Designing a minibinder against an HI0074 family protein

The target was an HI0074 family nucleotidyltransferase substrate binding protein from Gammaproteobacteria. Its site was mostly helical and mixed charged side chains with nonpolar ones.

Target sequence: MNPPDISPLQNAVNRLQEGLARYEKDISDDQIRDGLIQRFEFTYELSHKMLKRYLEWTLPNPAELDEMTFQQLIRTGNEQNLLKGNWDMWRKYRDMRSRTSHTYDEQTALLVVAGIPEFLDEAQFLLQQHIPSREVWAFGSRVKGTHKPFSDLDLAIIGNQPLSLDEHAILAEAFDDAPLNFKTDILDWAITSEPFRQIVQQKYVVLQKPNAESDKQ

Starting binder, 63 residues: MIPKSLRGFLERARKKVSPEKYGEFEALAKEFERRFERTDDDESAVDIAFDMLDQLLALLRRR

Here is the predicted structure of the unmutated complex.
């Protein structure tokens, strides 16, 4: 099963931010406000869908999701560190969404709009939890047994997409924070030459596997 | 099929459309229904939905 695609939610969050900024320039414009509320509706639905897709990807029995109440889904998301907000906050967002599903008056519209900045923070938090689980190999002198006491630990991050700046920083910080007496060197497999890939493949140790079955690159 | 939430917006927007724009509104809605019917992936559907929202807003705001 492939990891969840964040592109739809990223697009929606960007558009919701644009709509909010436009509305804040003229809060008397009810057409802009209605458009902002519709952007909230789309983004809320995509956030809920993204949460479900993350859980389907990580749970051993994804069929359980079909039986979960909304509250159970939010609690599971909190347990998996996918959500910032608690049940009270997500109940508020659901209530905001429910109020827009039918004809609504200006008072209802203003109440929904007032909650959008807080919801945006939550949707951004959900997006930021999408860090692809990458397979990590140790290779080089420490694996071959030819290392010196302070030799670097050579790590290959497996994948067919280059590491983003954020991914590289997160991985480097995680390994630098480990209680190691030596530094780590990170090799981005996706941009590594085929001859060097063959050298690494001669002898390596898998330190980390993805959370679900993955296609090797 | 047009996503349920966009359908609700279309119903609300129809109430605000002036009579001289009804034909244009209906043509726009029909065109986007065809685009939704031709796509099966979420990214394309989201792009279509936001494009439709932008065009509907522009129609409502045009004098």
């Amino acid at each position: 099963m492939n990891p969840p695609d964040i592109s739809p939610l990223q697009n929606a969050v960007n558009r919701l931010q644009e709509g909010l900024a436009r509305y804040e320039k003229d809060i008397s414009d009810d057409q802009i406000r209605d458009g902002l509320i519709q952007r909230f509706e789309f983004t809320y639905e995509l956030s809920h869908k993204m949460l479900k897709r993350y859980l389907e990807w990580t749970l051993p029995n994804p069929a359980e999701l079909d039986e979960m109440t909304f509250q159970q889904l939010i609690r599971t998301g909190n347990e998996q560190n996918l959500l910032k907000g608690n049940w009270d906050m997500w109940r508020k967002y659901r209530d905001m969404r429910s109020r827009t599903s039918h004809t609504y008056d200006e008072q209802t519209a203003l109440l929904v709009v007032a909650g959008i900045p807080e919801f945006l923070d939550e949707a951004q938090f959900l997006l930021q939890q999408h860090i692809p689980s990458r397979e990590v190999w140790a290779f080089g002198s420490r694996v071959k047994g030819t290392h010196k006491p302070f030799s670097d630990l050579d790590l290959a991050i497996i994948g067919n997409q280059p590491l983003s700046l954020d991914e590289h920083a997160i991985l480097a910080e995680a390994f630098d924070d480990a209680p190691l007496n030596f530094k780590t060197d990170i090799l981005d497999w996706a941009i590594t030459s085929e001859p060097f890939r063959q050298i690494v493949q001669q002898k390596y140790v898998v330190l980390q596997k993805p959370n679900a079955e993955s296609d090797k690159q | 099929m047009i996503p349920k939430s966009l359908r609700g917006f279309l119903e609300r927007a129809r109430k605000k459309v002036s009579p001289e724009k009804y034909g244009e509104f209906e043509a726009l809605a029909k065109e986007f229904e065809r685009r939704f019917e031709r796509t099966d992936d979420d990214e394309s559907a989201v792009d279509i939905a936001f494009d439709m929202l932008d065009q509907l807003l522009a129609l409502l705001r045009r004098r």

The binder approached mainly through helices 1 and 3. Each design was made from, and compared with, the best so far, called the incumbent. All structures and binding effects here were predicted by computation, and none was measured.

1. S5G, L57E and L60H together improved predicted binding greatly and gave a new incumbent. In helix 3, both leucines had only grazed the target. E57 formed salt bridges with target R22 and R39 and packed against I32, while H60 hydrogen-bonded to target D29 and Q31. Loop residue 5 lost its backbone hydrogen bond to target Q38. Polar side chains probably suited this charged region better, though no edit could be credited alone.

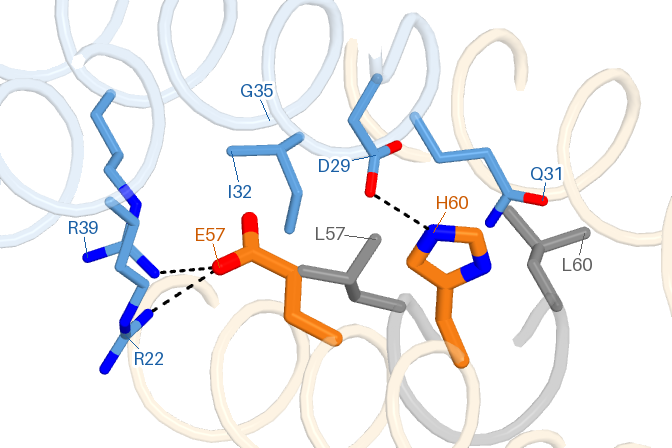
L57E and L60H near target R22, D29, Q31, I32 and R39, with old side chains gray, new ones orange and target residues blue. Dashes in these pictures mark polar contacts in a single prediction; a bond that most other predictions lack is treated as absent in the text.

2. E43A left predicted binding essentially unchanged, and the incumbent stayed. This helix 3 position lost its salt bridge to target R53 but still rested on target P8, suggesting that the charge pair contributed little.

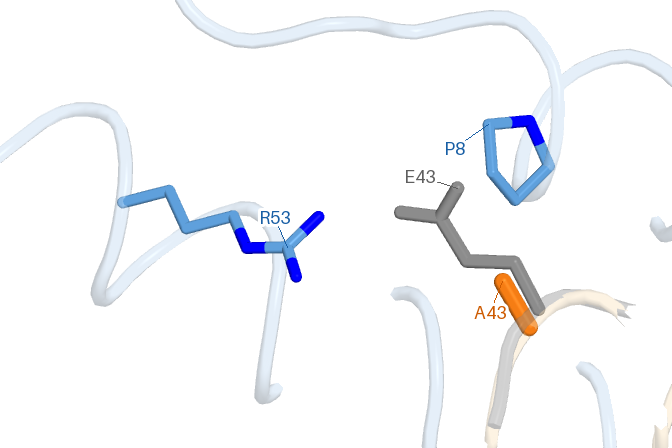
E43A beside target P8 and R53.

3. P3F, K16R and L53I were predicted to weaken binding sharply and were discarded. Loop residue F3 gained packing on target F42 and L46, the helix 1 salt bridge at position 16 moved from target D30 to D34, and I53 kept leucine's partners. Elsewhere, binder F50 and D51 lost polar contacts with target R15. The bulky F3 may have shifted the binder, but the cause was not isolated.

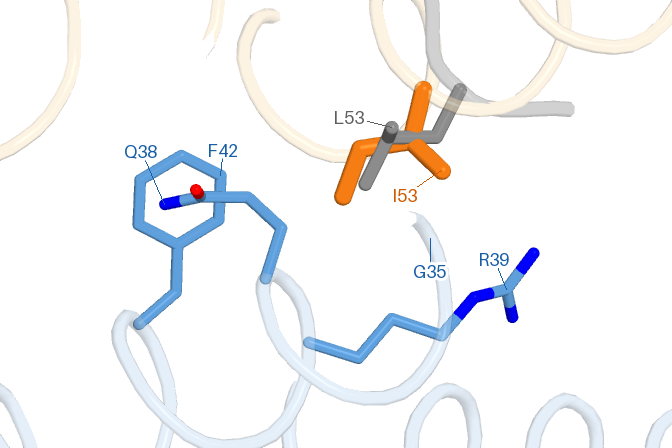
L53I among target G35, Q38, R39 and F42.

4. H60M was far inferior by the score and was rejected. Histidine had hydrogen-bonded to target D29 and Q31 and packed against I32, whereas methionine found no lasting contact. Binder E57 also slipped off target I32. The polar ring apparently anchored this end of helix 3.

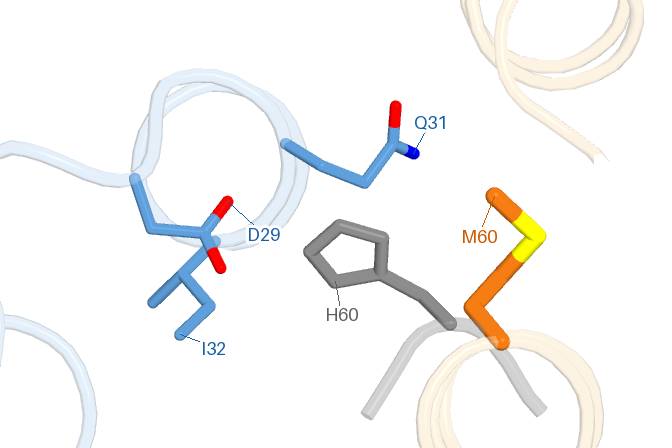
H60M beside target D29, Q31 and I32.

5. F50A was predicted to destabilize the complex severely, so F50 stayed. From the middle of helix 3, its ring had packed against target A12, R15, R39 and F42. The alanine variant could not be placed reliably, probably because a methyl group left that pocket underfilled.

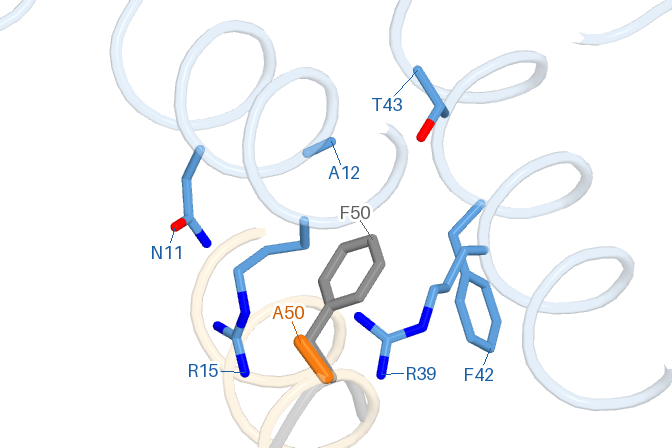
F50A near target A12, R15, R39 and F42, with the variant laid onto the earlier pose.

6. With F9H, A13S and D47S, predicted binding was about unchanged, and none was kept. In helix 1, H9 retained phenylalanine's packing on target D34 and Q38 and added a hydrogen bond to D34, while position 13 remained peripheral. In helix 3, S47 lost aspartate's hydrogen bond to target N11. These changes may have been minor or may have cancelled.

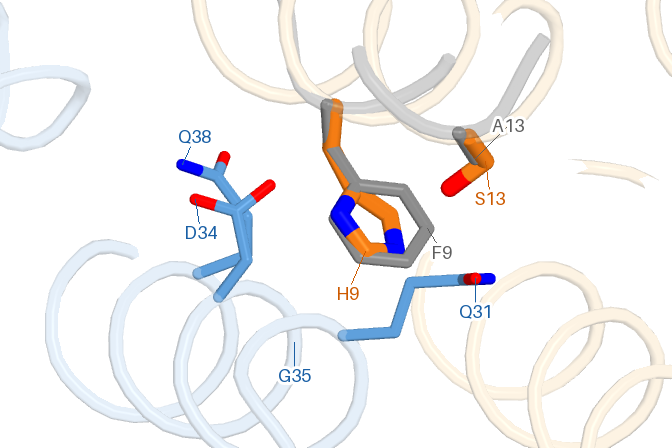
F9H and A13S near target Q31, D34, G35 and Q38.

7. E43I, H60K and R61E greatly reduced predicted binding and were dropped. I43 lost the salt bridge to target R53. K60 paired with target D29 but gave up histidine's hydrogen bonds and I32 packing. E61 removed a like-charge approach to target R22 yet made no stable contact. Given design 4, losing H60 was a plausible cause.

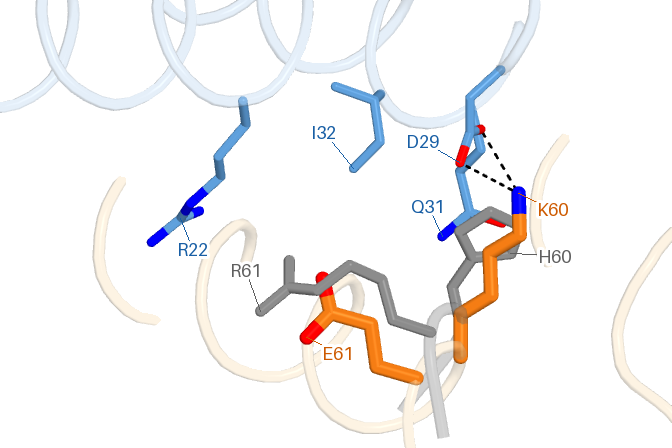
H60K and R61E near target R22, D29, Q31 and I32.

8. F50L improved predicted binding and became the incumbent. Leucine kept the packing on target A12, R15 and F42 and the backbone hydrogen bond to R15, although it lost touch with R39. The contacts did not explain the gain; perhaps a medium-sized branched side chain fitted more comfortably than a ring.

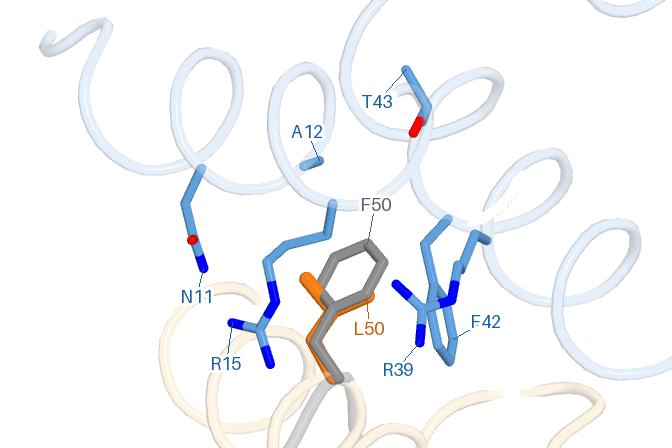
F50L among target A12, R15, R39 and F42.

9. K16R made no real difference to predicted binding and was not adopted. Lysine had formed salt bridges with target D30 and D34. Arginine kept the one to D34 and hydrogen-bonded to target Q31, while binder H60 lost its own bond to Q31. Either positive side chain seemed to suit this acidic patch.

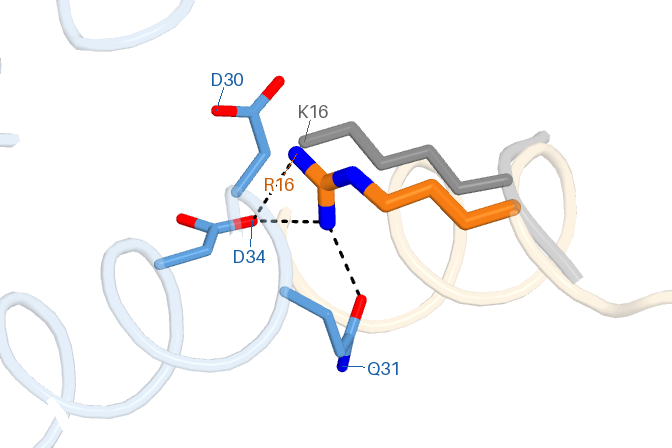
K16R beside target D30, Q31 and D34.

10. E57M was predicted to weaken binding greatly, and glutamate was retained. Methionine still packed on target I32 but could not form the salt bridges to R22 and R39. Together with the original leucine's weak contact, this suggested that the negative charge mattered more than the packing.

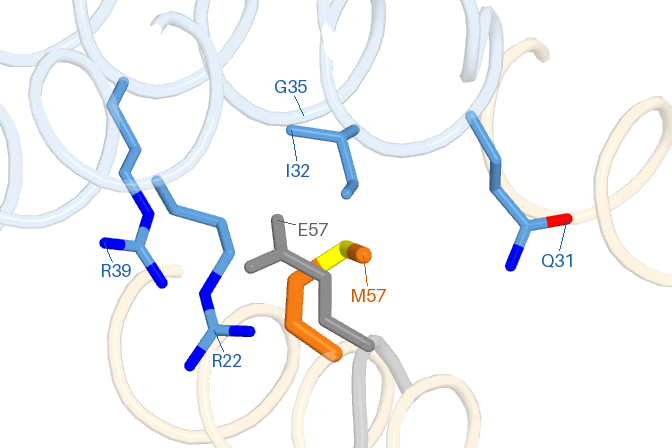
E57M near target R22, I32 and R39.

11. A49G was about level by the score, leaving the incumbent in place. The alanine's methyl group in helix 3 had packed on target F42, which glycine hardly reached. That contact was probably minor, or was offset by new ones from binder L6 and F9.

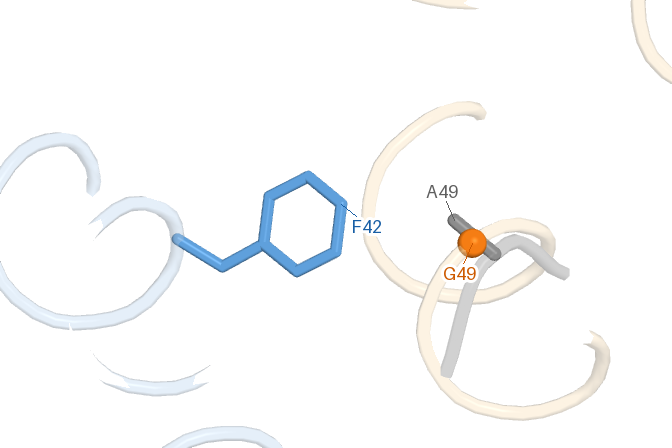
A49G beside target F42.

12. E43A, D51L and D54Y were predicted to destabilize the complex strongly and were rejected. In helix 3, E43 had paired with target K49 and R53, D51 with R15, and D54 with R15, R22 and R39. The variant had no dependable binding position. Since E43A had been tolerated earlier, stripping the aspartates from the arginine cluster was the likelier cause.

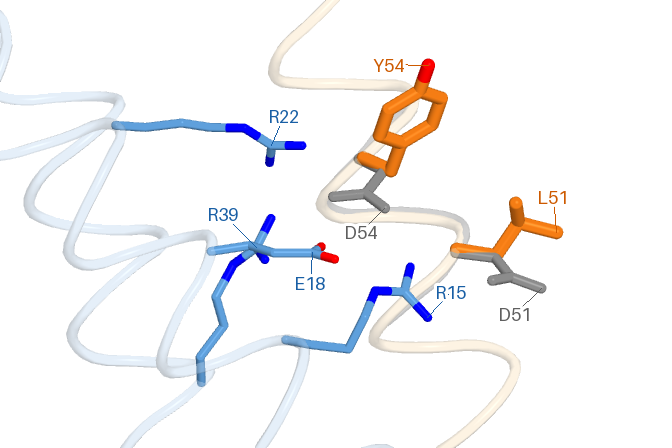
D51L and D54Y near target R15, E18, R22 and R39, with the variant laid onto the earlier pose.

13. L50Y reduced predicted binding, so leucine stayed. Tyrosine packed on target R15 and F42 but lost the A12 contact and the backbone hydrogen bond to R15. Binder E43 also lost its salt bridges. The larger, hydroxyl-bearing ring probably fitted the pocket poorly and displaced the helix.

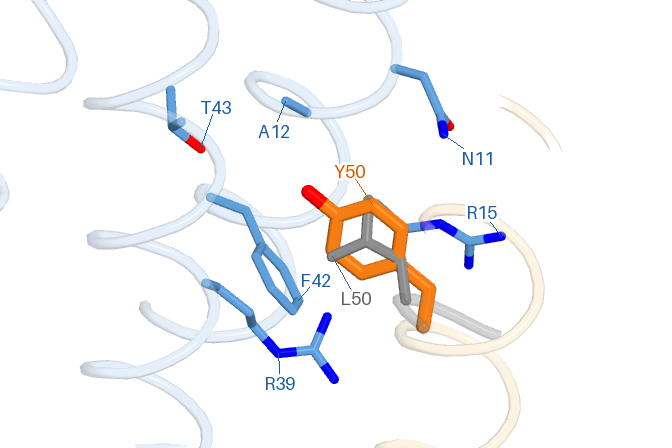
L50Y among target A12, R15, R39 and F42.

14. D42E, E43D and L53I were superior by the score and formed the new incumbent. In helix 3, the longer E42 made a salt bridge with target K49, which aspartate had only brushed. D43 kept glutamate's partners. I53 held on to target Q38 and exchanged R39 for F42, while binder L50 gained packing on target R39. Better reach and packing may both have helped. L53I had also appeared in design 3, so it was not harmful in every setting.

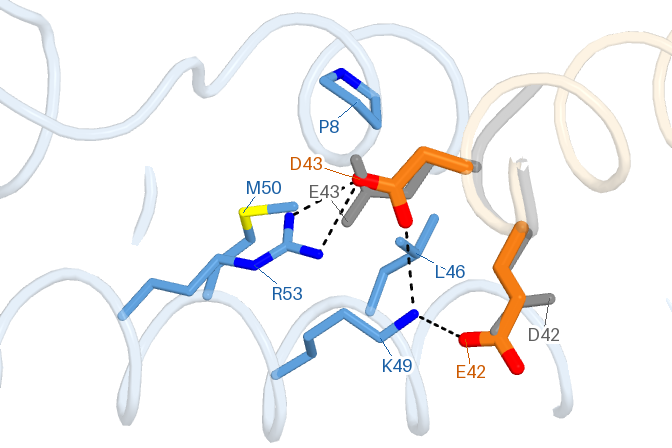
D42E and E43D near target P8, L46, K49 and R53.

15. K16R, on this incumbent, left predicted binding unchanged and was set aside. Arginine traded lysine's salt bridge with target D30 for one with D34 and hydrogen-bonded to Q31. As in design 9, the rearranged contacts appeared to be an even exchange.

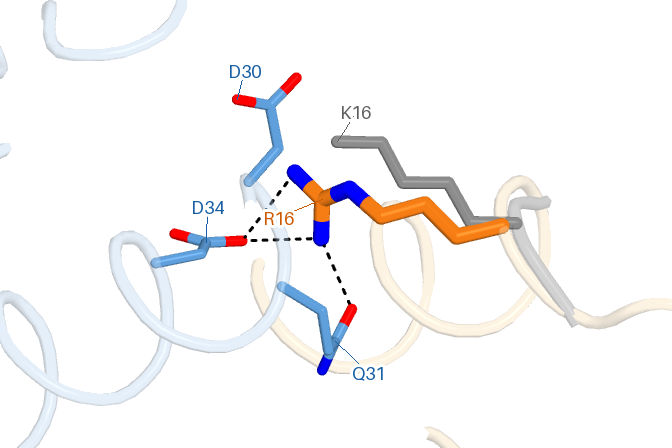
K16R near target D30, Q31 and D34.

16. A13N, I53R and R61L were far inferior by the score and were discarded. A13 had lain at the edge of target Q31, I53 had packed on target Q38 and F42, and R61 had rested on target R22 and I32. No trustworthy complex was obtained. Placing arginine in a packed position near target R39 may have caused crowding and repulsion, but that edit was not tested alone.

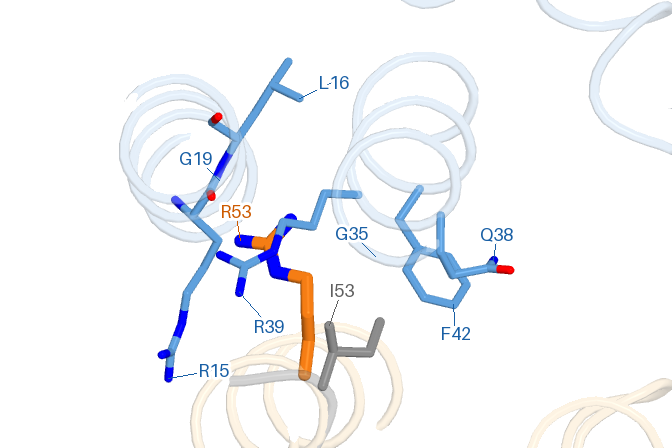
I53R near target R15, Q38, R39 and F42, with the variant laid onto the earlier pose.

The best overall was design 14, carrying S5G, D42E, E43D, F50L, L53I, L57E and L60H. Its interface was modelled with confidence, and its predicted binding was far better than that of the start.

Final sequence: MIPKGLRGFLERARKKVSPEKYGEFEALAKEFERRFERTDDEDSAVDIALDMIDQLEALHRRR

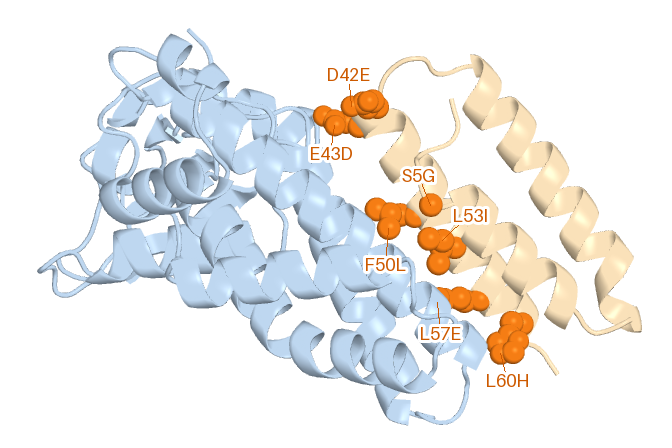
The final complex, with the target pale blue, the binder pale orange and the changed side chains as orange spheres.

The predictions favored an interface carried by binder helix 3, with a nonpolar center and polar flanks. Position 50 did best with leucine against target A12, R15 and F42, supported by an aliphatic residue at 53. Acidic side chains suited the target's R15, R22 and R39, with direct evidence for binder E57 and joint evidence for D51 and D54. Histidine was preferred at 60, facing target D29 and Q31. Binder E42 reached target K49, although its separate value remained unknown.

Other positions were more forgiving: lysine or arginine served at 16, and shortening 43 or 49 cost little. The predictions argued against alanine or tyrosine at 50, methionine at 57 or 60 and, less certainly, arginine at 53 or uncharged replacements at 51 and 54.